Engineer: The target is the UPF0102 protein NFA_41430 from Nocardia farcinica: MASATILARVGDKQALGAHGEELAARFLRDAGMEIVARNWRCRYGELDLIARDAQTTAFVEVKTRRGLGFGTPAEAVTFTKRQRIRRLALLWLAEQDGPWQQIRFDVVSVLMTPGHRPVIDHLKAVF

The starting minibinder is: SIELLKEYLPEEMLEAIRKAIGVVIIRKRIGGKILIWHAAITKNEKGENIAHTASIEAKSEEEQEELRKQIEELAAQN

Predicted starting complex, target first:
Amino acid sequence: MASATILARVGDKQALGAHGEELAARFLRDAGMEIVARNWRCRYGELDLIARDAQTTAFVEVKTRRGLGFGTPAEAVTFTKRQRIRRLALLWLAEQDGPWQQIRFDVVSVLMTPGHRPVIDHLKAVF
Amino acid sequence: SIELLKEYLPEEMLEAIRKAIGVVIIRKRIGGKILIWHAAITKNEKGENIAHTASIEAKSEEEQEELRKQIEELAAQN
């Protein structure tokens, strides 16, 4: 794993997000989900993680933050962000083979507190 | 009118487009083929999201544009 190289080539904010995404992906795999795509990009934006949960395709937004405690709840995905994520999901879906998929929009919150293990919350079907 | 679209899509897909909370239409040319790809999201009675995807091979660019218009028209009905 070239984690040090990643930090040297990416700014501190991007490195934090990349680490949070790795933790989220591992968490989802440990829960039995299959990661189908990471950081899928098109001209309109990007999707953090796309994963399979049995017959459901989950489009997962990863929210990584740094904190000293657990008193602040994860911020909800705004209406505007929900619409953008739906559009991006539809763009990804339109290029896939096969009709008829159950889909879900999830959030994984990753809180990294210095000196503590990361806290990961998986919020299923947020919208 | 969606008469042309009805020739390409089953009633279940037409209903999905009509009820969709989001639709994307992509016009493509692949290997000389003239294609319309689309995806629609509906909510079932449990509130779960269902994605409906399909592709149509159009006979011409003129037909491709007409199919695009009919998909938009159908989606706008609701």

Analyst: Every structure and mutation effect here is inferred from a computed model of the interface, not measured.

Engineer: Binder Ile26 rests against target Leu91 and Ala94. Does I26R disrupt association?

Analyst: No, predicted association is about the same, so Ile26 stays. Arginine keeps target Leu91 and trades Ala94 for a salt bridge to Glu95, perhaps an even exchange.

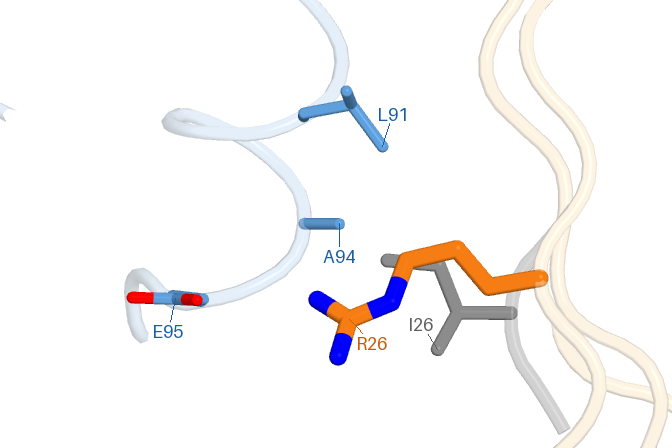
I26R beside target Leu91, Ala94 and Glu95, with the old side chain gray, the new one orange and target residues blue. Here and below, any dashes link polar atoms that lie close in one sampled model; only those that persist from model to model count as bonds in the text.

Engineer: Binder Asn49 pairs backbones with target Ile103, touches Phe105 and hydrogen-bonds to the Phe127 backbone, while binder His52 meets target Trp100. How would binding shift with N49Y and H52R?

Analyst: It would likely weaken. The model cannot place this candidate reliably, and neither mutation can be blamed alone.

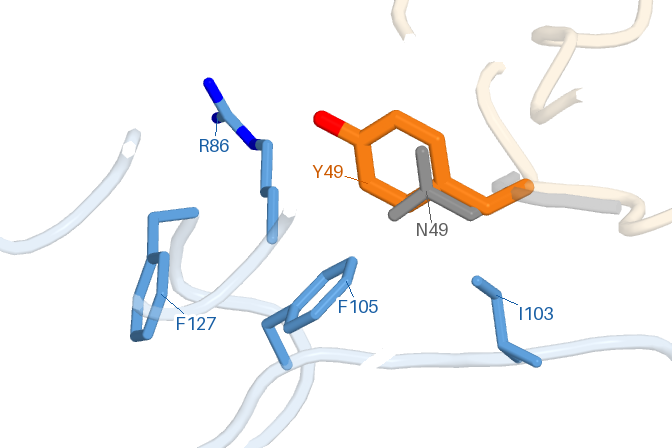
N49Y near target Arg86, Ile103, Phe105 and Phe127.

Engineer: Binder Ile41 lies against target Leu90 and Ile103. Explain briefly how I41V changes binding.

Analyst: It erodes predicted binding. No dependable structure emerges, but the shorter valine may underfill this hydrophobic patch.

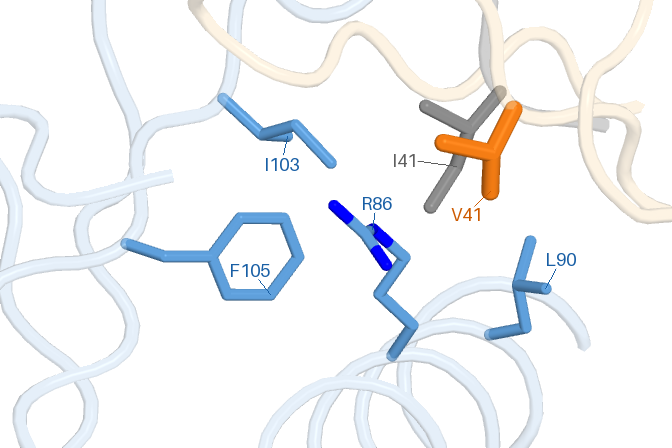
I41V laid onto the earlier design's pose, near target Leu90 and Ile103.

Engineer: Take binder Ile41 and Asn49 again, both touching target Ile103. Weaker or stronger with I41E and N49L?

Analyst: Neither, in the prediction, so both are left out. Binder Glu41 retains the packing and adds a salt bridge to target Arg86. Binder Leu49 keeps the backbone pairing but loses the bond to target Phe127. Gains and losses may cancel.

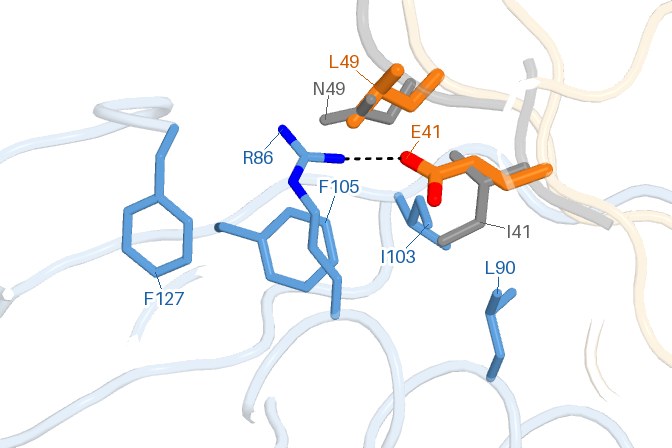
I41E and N49L among target Arg86, Leu90, Ile103, Phe105 and Phe127.

Engineer: Binder Val24 contacts target Leu90 and Leu91. Binder Ala51 sits against target Leu93 and Ile103 and pairs backbones with Gln101. Would a candidate with V24L and A51S outcompete the best design so far?

Analyst: No, it is predicted to lose. Its placement is uncertain. Leucine's bulk or serine's polarity among hydrophobic neighbors could be responsible.

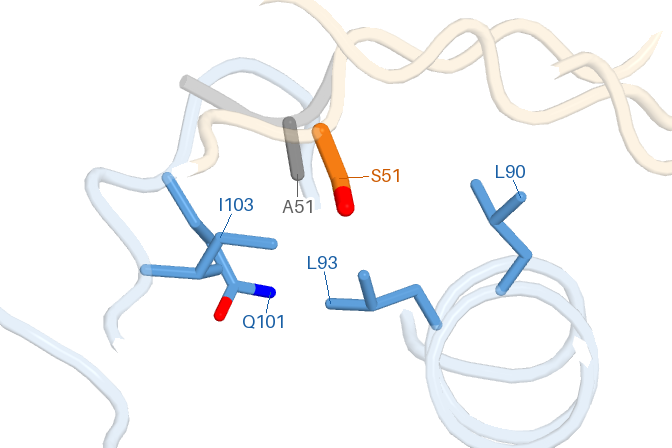
A51S laid onto the earlier design's pose, near target Leu93, Gln101 and Ile103.

Engineer: Binder Ala39 faces target Leu90 and Ala94. Does the A39W candidate lose affinity?

Analyst: Yes, predicted affinity falls. The model settles on no clear arrangement, but tryptophan probably lacks room between the binder's second strand and the target helix.

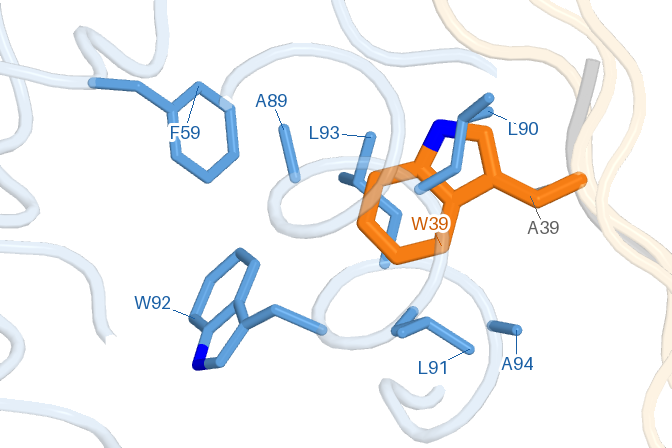
A39W laid onto the earlier design's pose, near target Leu90, Leu93 and Ala94.

Engineer: Binder Gly22 grazes target Leu90, while binder Thr53 touches target Leu93 and hydrogen-bonds to the Gly98 backbone. Do G22W and T53F disrupt association?

Analyst: Yes, modelled association suffers, and the new contacts are unresolved. Either large ring might crowd the interface.

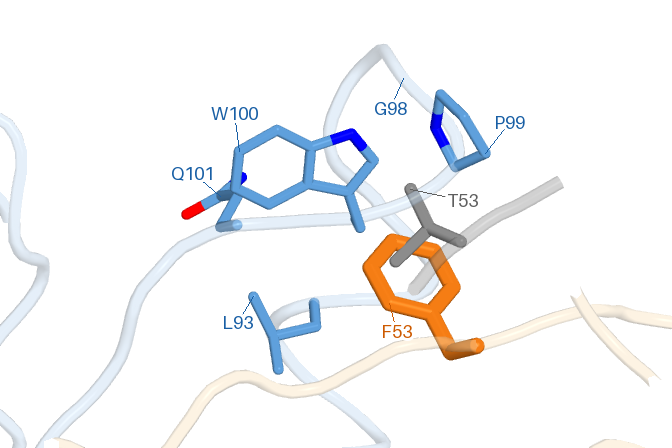
T53F near target Leu93, Gly98, Pro99 and Trp100.

Engineer: Back to binder Ala51, against target Leu93 and Ile103. How would binding shift with A51Q alone?

Analyst: It would likely weaken. There is no trustworthy structure, but both candidates with a polar residue here fare worse, suggesting that this spot suits a small nonpolar one.

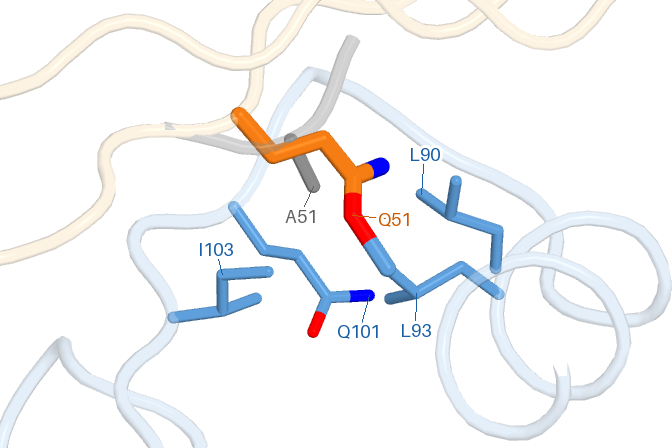
A51Q among target Leu90, Leu93, Gln101 and Ile103.

Engineer: Binder Ile21 just brushes target Arg86, and binder Trp37 lies on target Ala94 and Glu95. How do I21E and W37H change binding?

Analyst: They boost predicted binding greatly, and both carry forward. Binder Glu21 forms a salt bridge with target Arg86, and the smaller His37 still meets target Ala94. Elsewhere, binder Ala39 gains target Leu93, while binder Asn49 loses target Phe105. Charge pairing, reduced bulk or both may help.

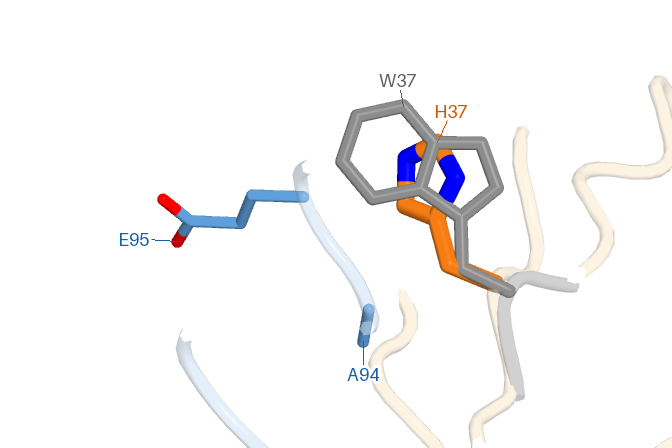
W37H beside target Ala94 and Glu95.

Engineer: Binder His37 now touches target Ala94, and binder Asn49 pairs with target Ile103. Weaker or stronger with H37Y and N49M?

Analyst: Weaker, the model predicts. Tyrosine hardly reaches target Ala94, while methionine keeps the backbone pairing and contacts target Arg86, Ile103 and Phe105. These mixed changes don't clearly explain the decline.

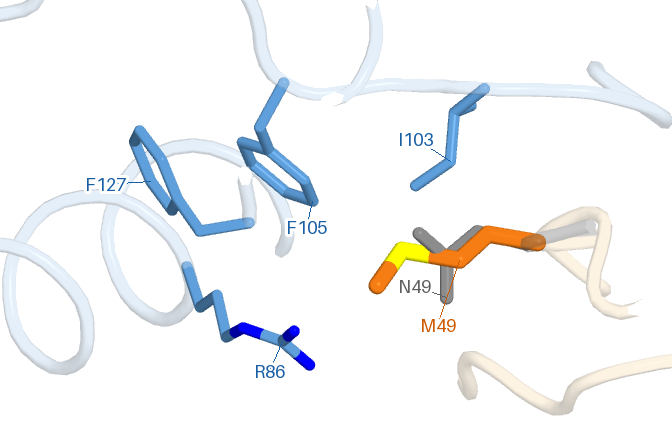
N49M near target Arg86, Ile103, Phe105 and Phe127.

Engineer: Binder His52 leans on target Trp100. Would the H52D candidate outcompete the best design so far?

Analyst: No, it is expected to lose by a wide margin. Its geometry is uncertain, but a short, negative aspartate is plausibly a poor partner for an aromatic ring.

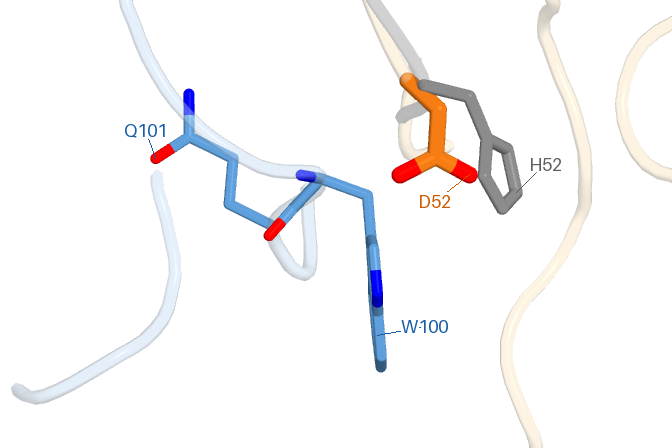
H52D laid onto the earlier design's pose, beside target Trp100 and Gln101.

Engineer: Binder Glu21 pairs with target Arg86, and binder Ala40 skims target Leu90. Does a candidate with E21A and A40M lose affinity?

Analyst: Yes, computed affinity drops. The salt bridge disappears and methionine still only skims target Leu90. Binder His37 and Ala39 also lose target Ala94 and Leu93, respectively. This fits a useful role for the salt bridge without isolating it.

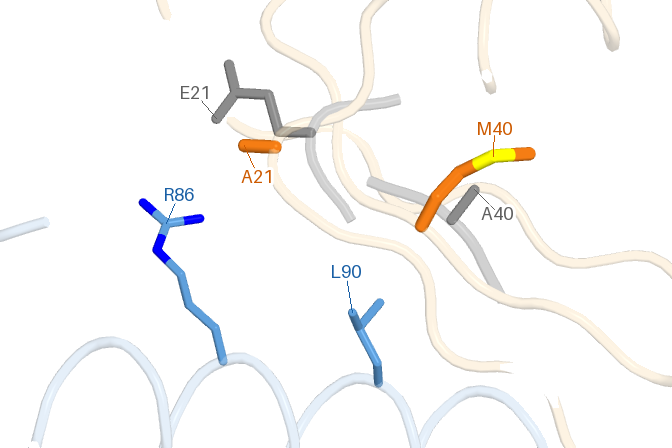
E21A and A40M beside target Arg86 and Leu90.

Engineer: Binder Ala39 nestles among target Leu90, Leu93 and Ala94. Does A39V disrupt association?

Analyst: Yes, predicted association is severely disrupted, with no reliable placement. Since tryptophan also fares badly, the space probably admits little beyond a methyl group.

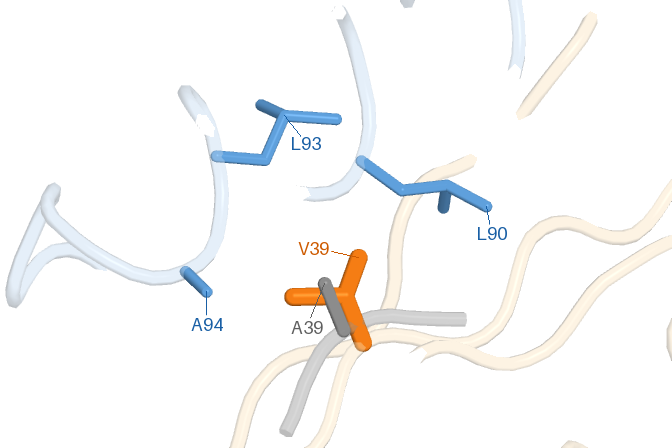
A39V among target Leu90, Leu93 and Ala94.

Engineer: Binder Ser55, on the third strand, has no consistent target contact. How would binding shift with S55K?

Analyst: It would probably strengthen greatly, so Lys55 carries forward. It lies along target Glu95, hydrogen-bonds to that residue's backbone and forms a salt bridge with target Asp97. Binder His37 also gains a hydrogen bond to target Glu95. A long, positive side chain seems well matched to this acidic end of the helix.

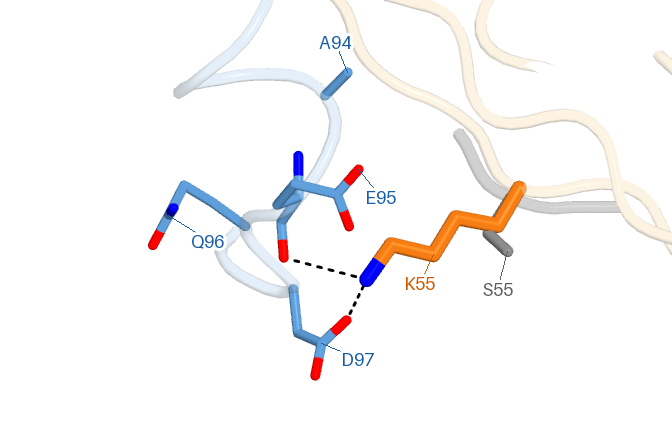
S55K near target Ala94, Glu95, Gln96 and Asp97.

Engineer: Binder Ile26 still rests on target Leu91 and Ala94. How does I26V change binding?

Analyst: It leaves predicted binding about as is, and Ile26 stays. Valine only grazes target Leu91, Ala94 and Glu95. With arginine also tolerated, close packing here seems dispensable.

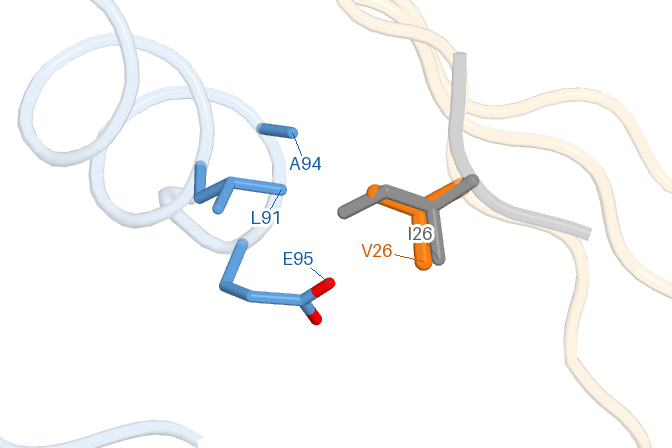
I26V beside target Leu91, Ala94 and Glu95.

Engineer: Binder Gly22 makes only glancing contact with target Leu90. Weaker or stronger with G22A?

Analyst: Much weaker, by prediction. Alanine's contact is just as slight, and binder Thr53 even regains its bond to the target Gly98 backbone, so the contacts don't explain it. Glycine may permit a strand shape the binder needs.

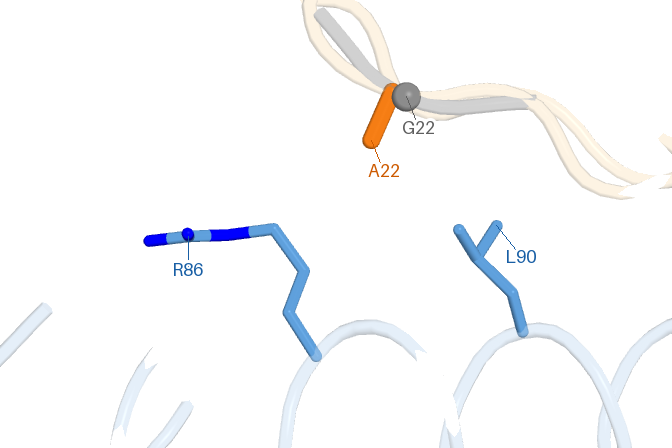
G22A near target Arg86 and Leu90.

Engineer: Binder Ile41 still covers target Leu90 and Ile103. Would I41E alone outcompete the best design so far?

Analyst: No, it is predicted to lose heavily. The binder sits differently, with glutamate forming a salt bridge to target Arg86 and leaving the hydrophobic patch. Its earlier tolerance may depend on N49L, or on the absence of binder Glu21, which could now compete for that arginine.

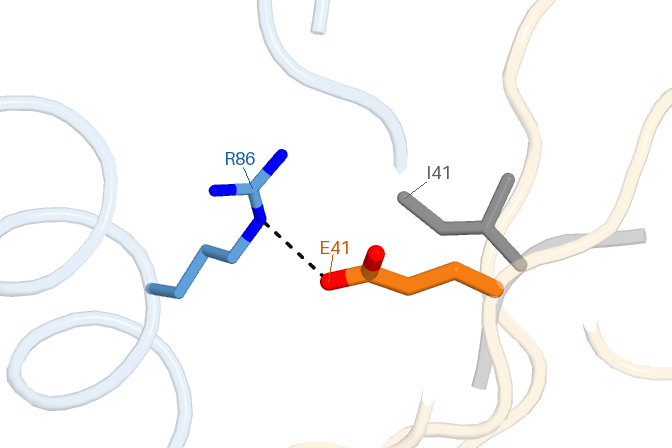
I41E beside target Arg86, with the old binder laid onto the new pose.

Engineer: Binder Thr53 currently touches target Leu93. Does the T53I candidate lose affinity?

Analyst: No, it gains predicted affinity, and the mutation is kept. Isoleucine contacts target Leu93, Gln96, Asp97 and Gly98 and pairs backbones with Pro99, probably seating the strand better against the loop. Binder Lys55 trades its salt bridge for a hydrogen bond to the target Gln96 backbone, and binder Ala39 loses target Leu90.

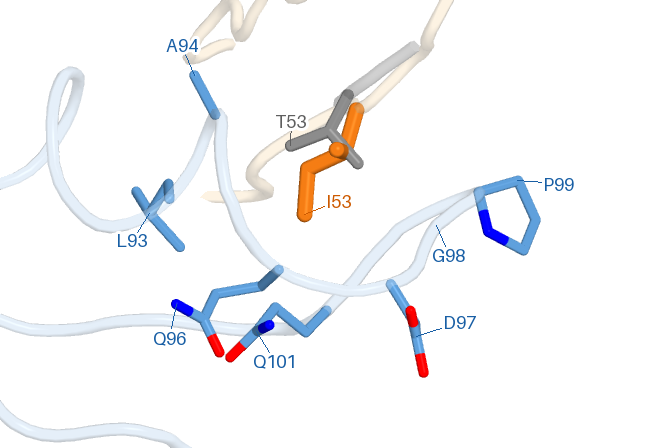
T53I among target Leu93, Gln96, Asp97, Gly98 and Pro99.

Engineer: Which design is best overall?

Analyst: The one carrying I21E, W37H, T53I and S55K, which has a confidently modelled interface and is predicted to bind far better than the start: SIELLKEYLPEEMLEAIRKAEGVVIIRKRIGGKILIHHAAITKNEKGENIAHIAKIEAKSEEEQEELRKQIEELAAQN

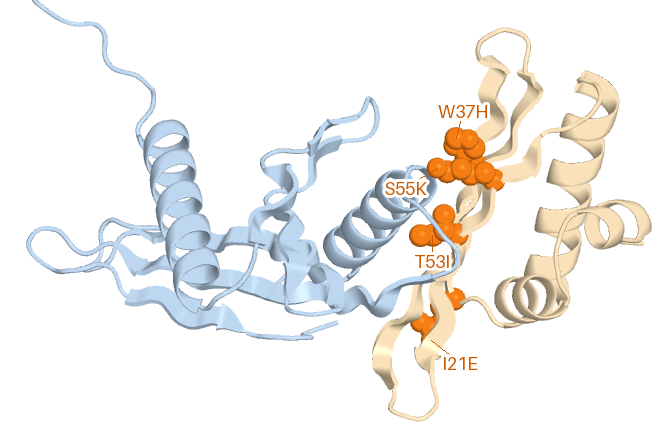
The final complex, with the target pale blue, the binder pale orange and side chains that differ from the start as orange spheres.

Engineer: What does this target want from a binder?

Analyst: The predictions favor a sheet whose nonpolar face covers target Leu90, Leu91, Leu93, Ala94 and Ile103. On the binder, that means branched hydrophobic residues at 24, 41 and 53 and small alanines at 39 and 51, while position 26 is more forgiving. The backbones of binder Asn49, Ala51 and Ile53 pair with target Ile103, Gln101 and Pro99.

Around that core, they favor complementary polar groups. Binder Lys55 reaches the backbone at the end of the target helix, binder Lys28 and His37 meet target Glu95, and binder Glu21 pairs with target Arg86, though Glu21 and His37 earn their place only as a pair.

They argue against enlarging binder Gly22 or Ala39, shortening Ile41 or making it acidic alongside Glu21, putting polar residues at 51, or placing aspartate at 52. A new salt bridge appears to be a poor trade when it costs the hydrophobic core.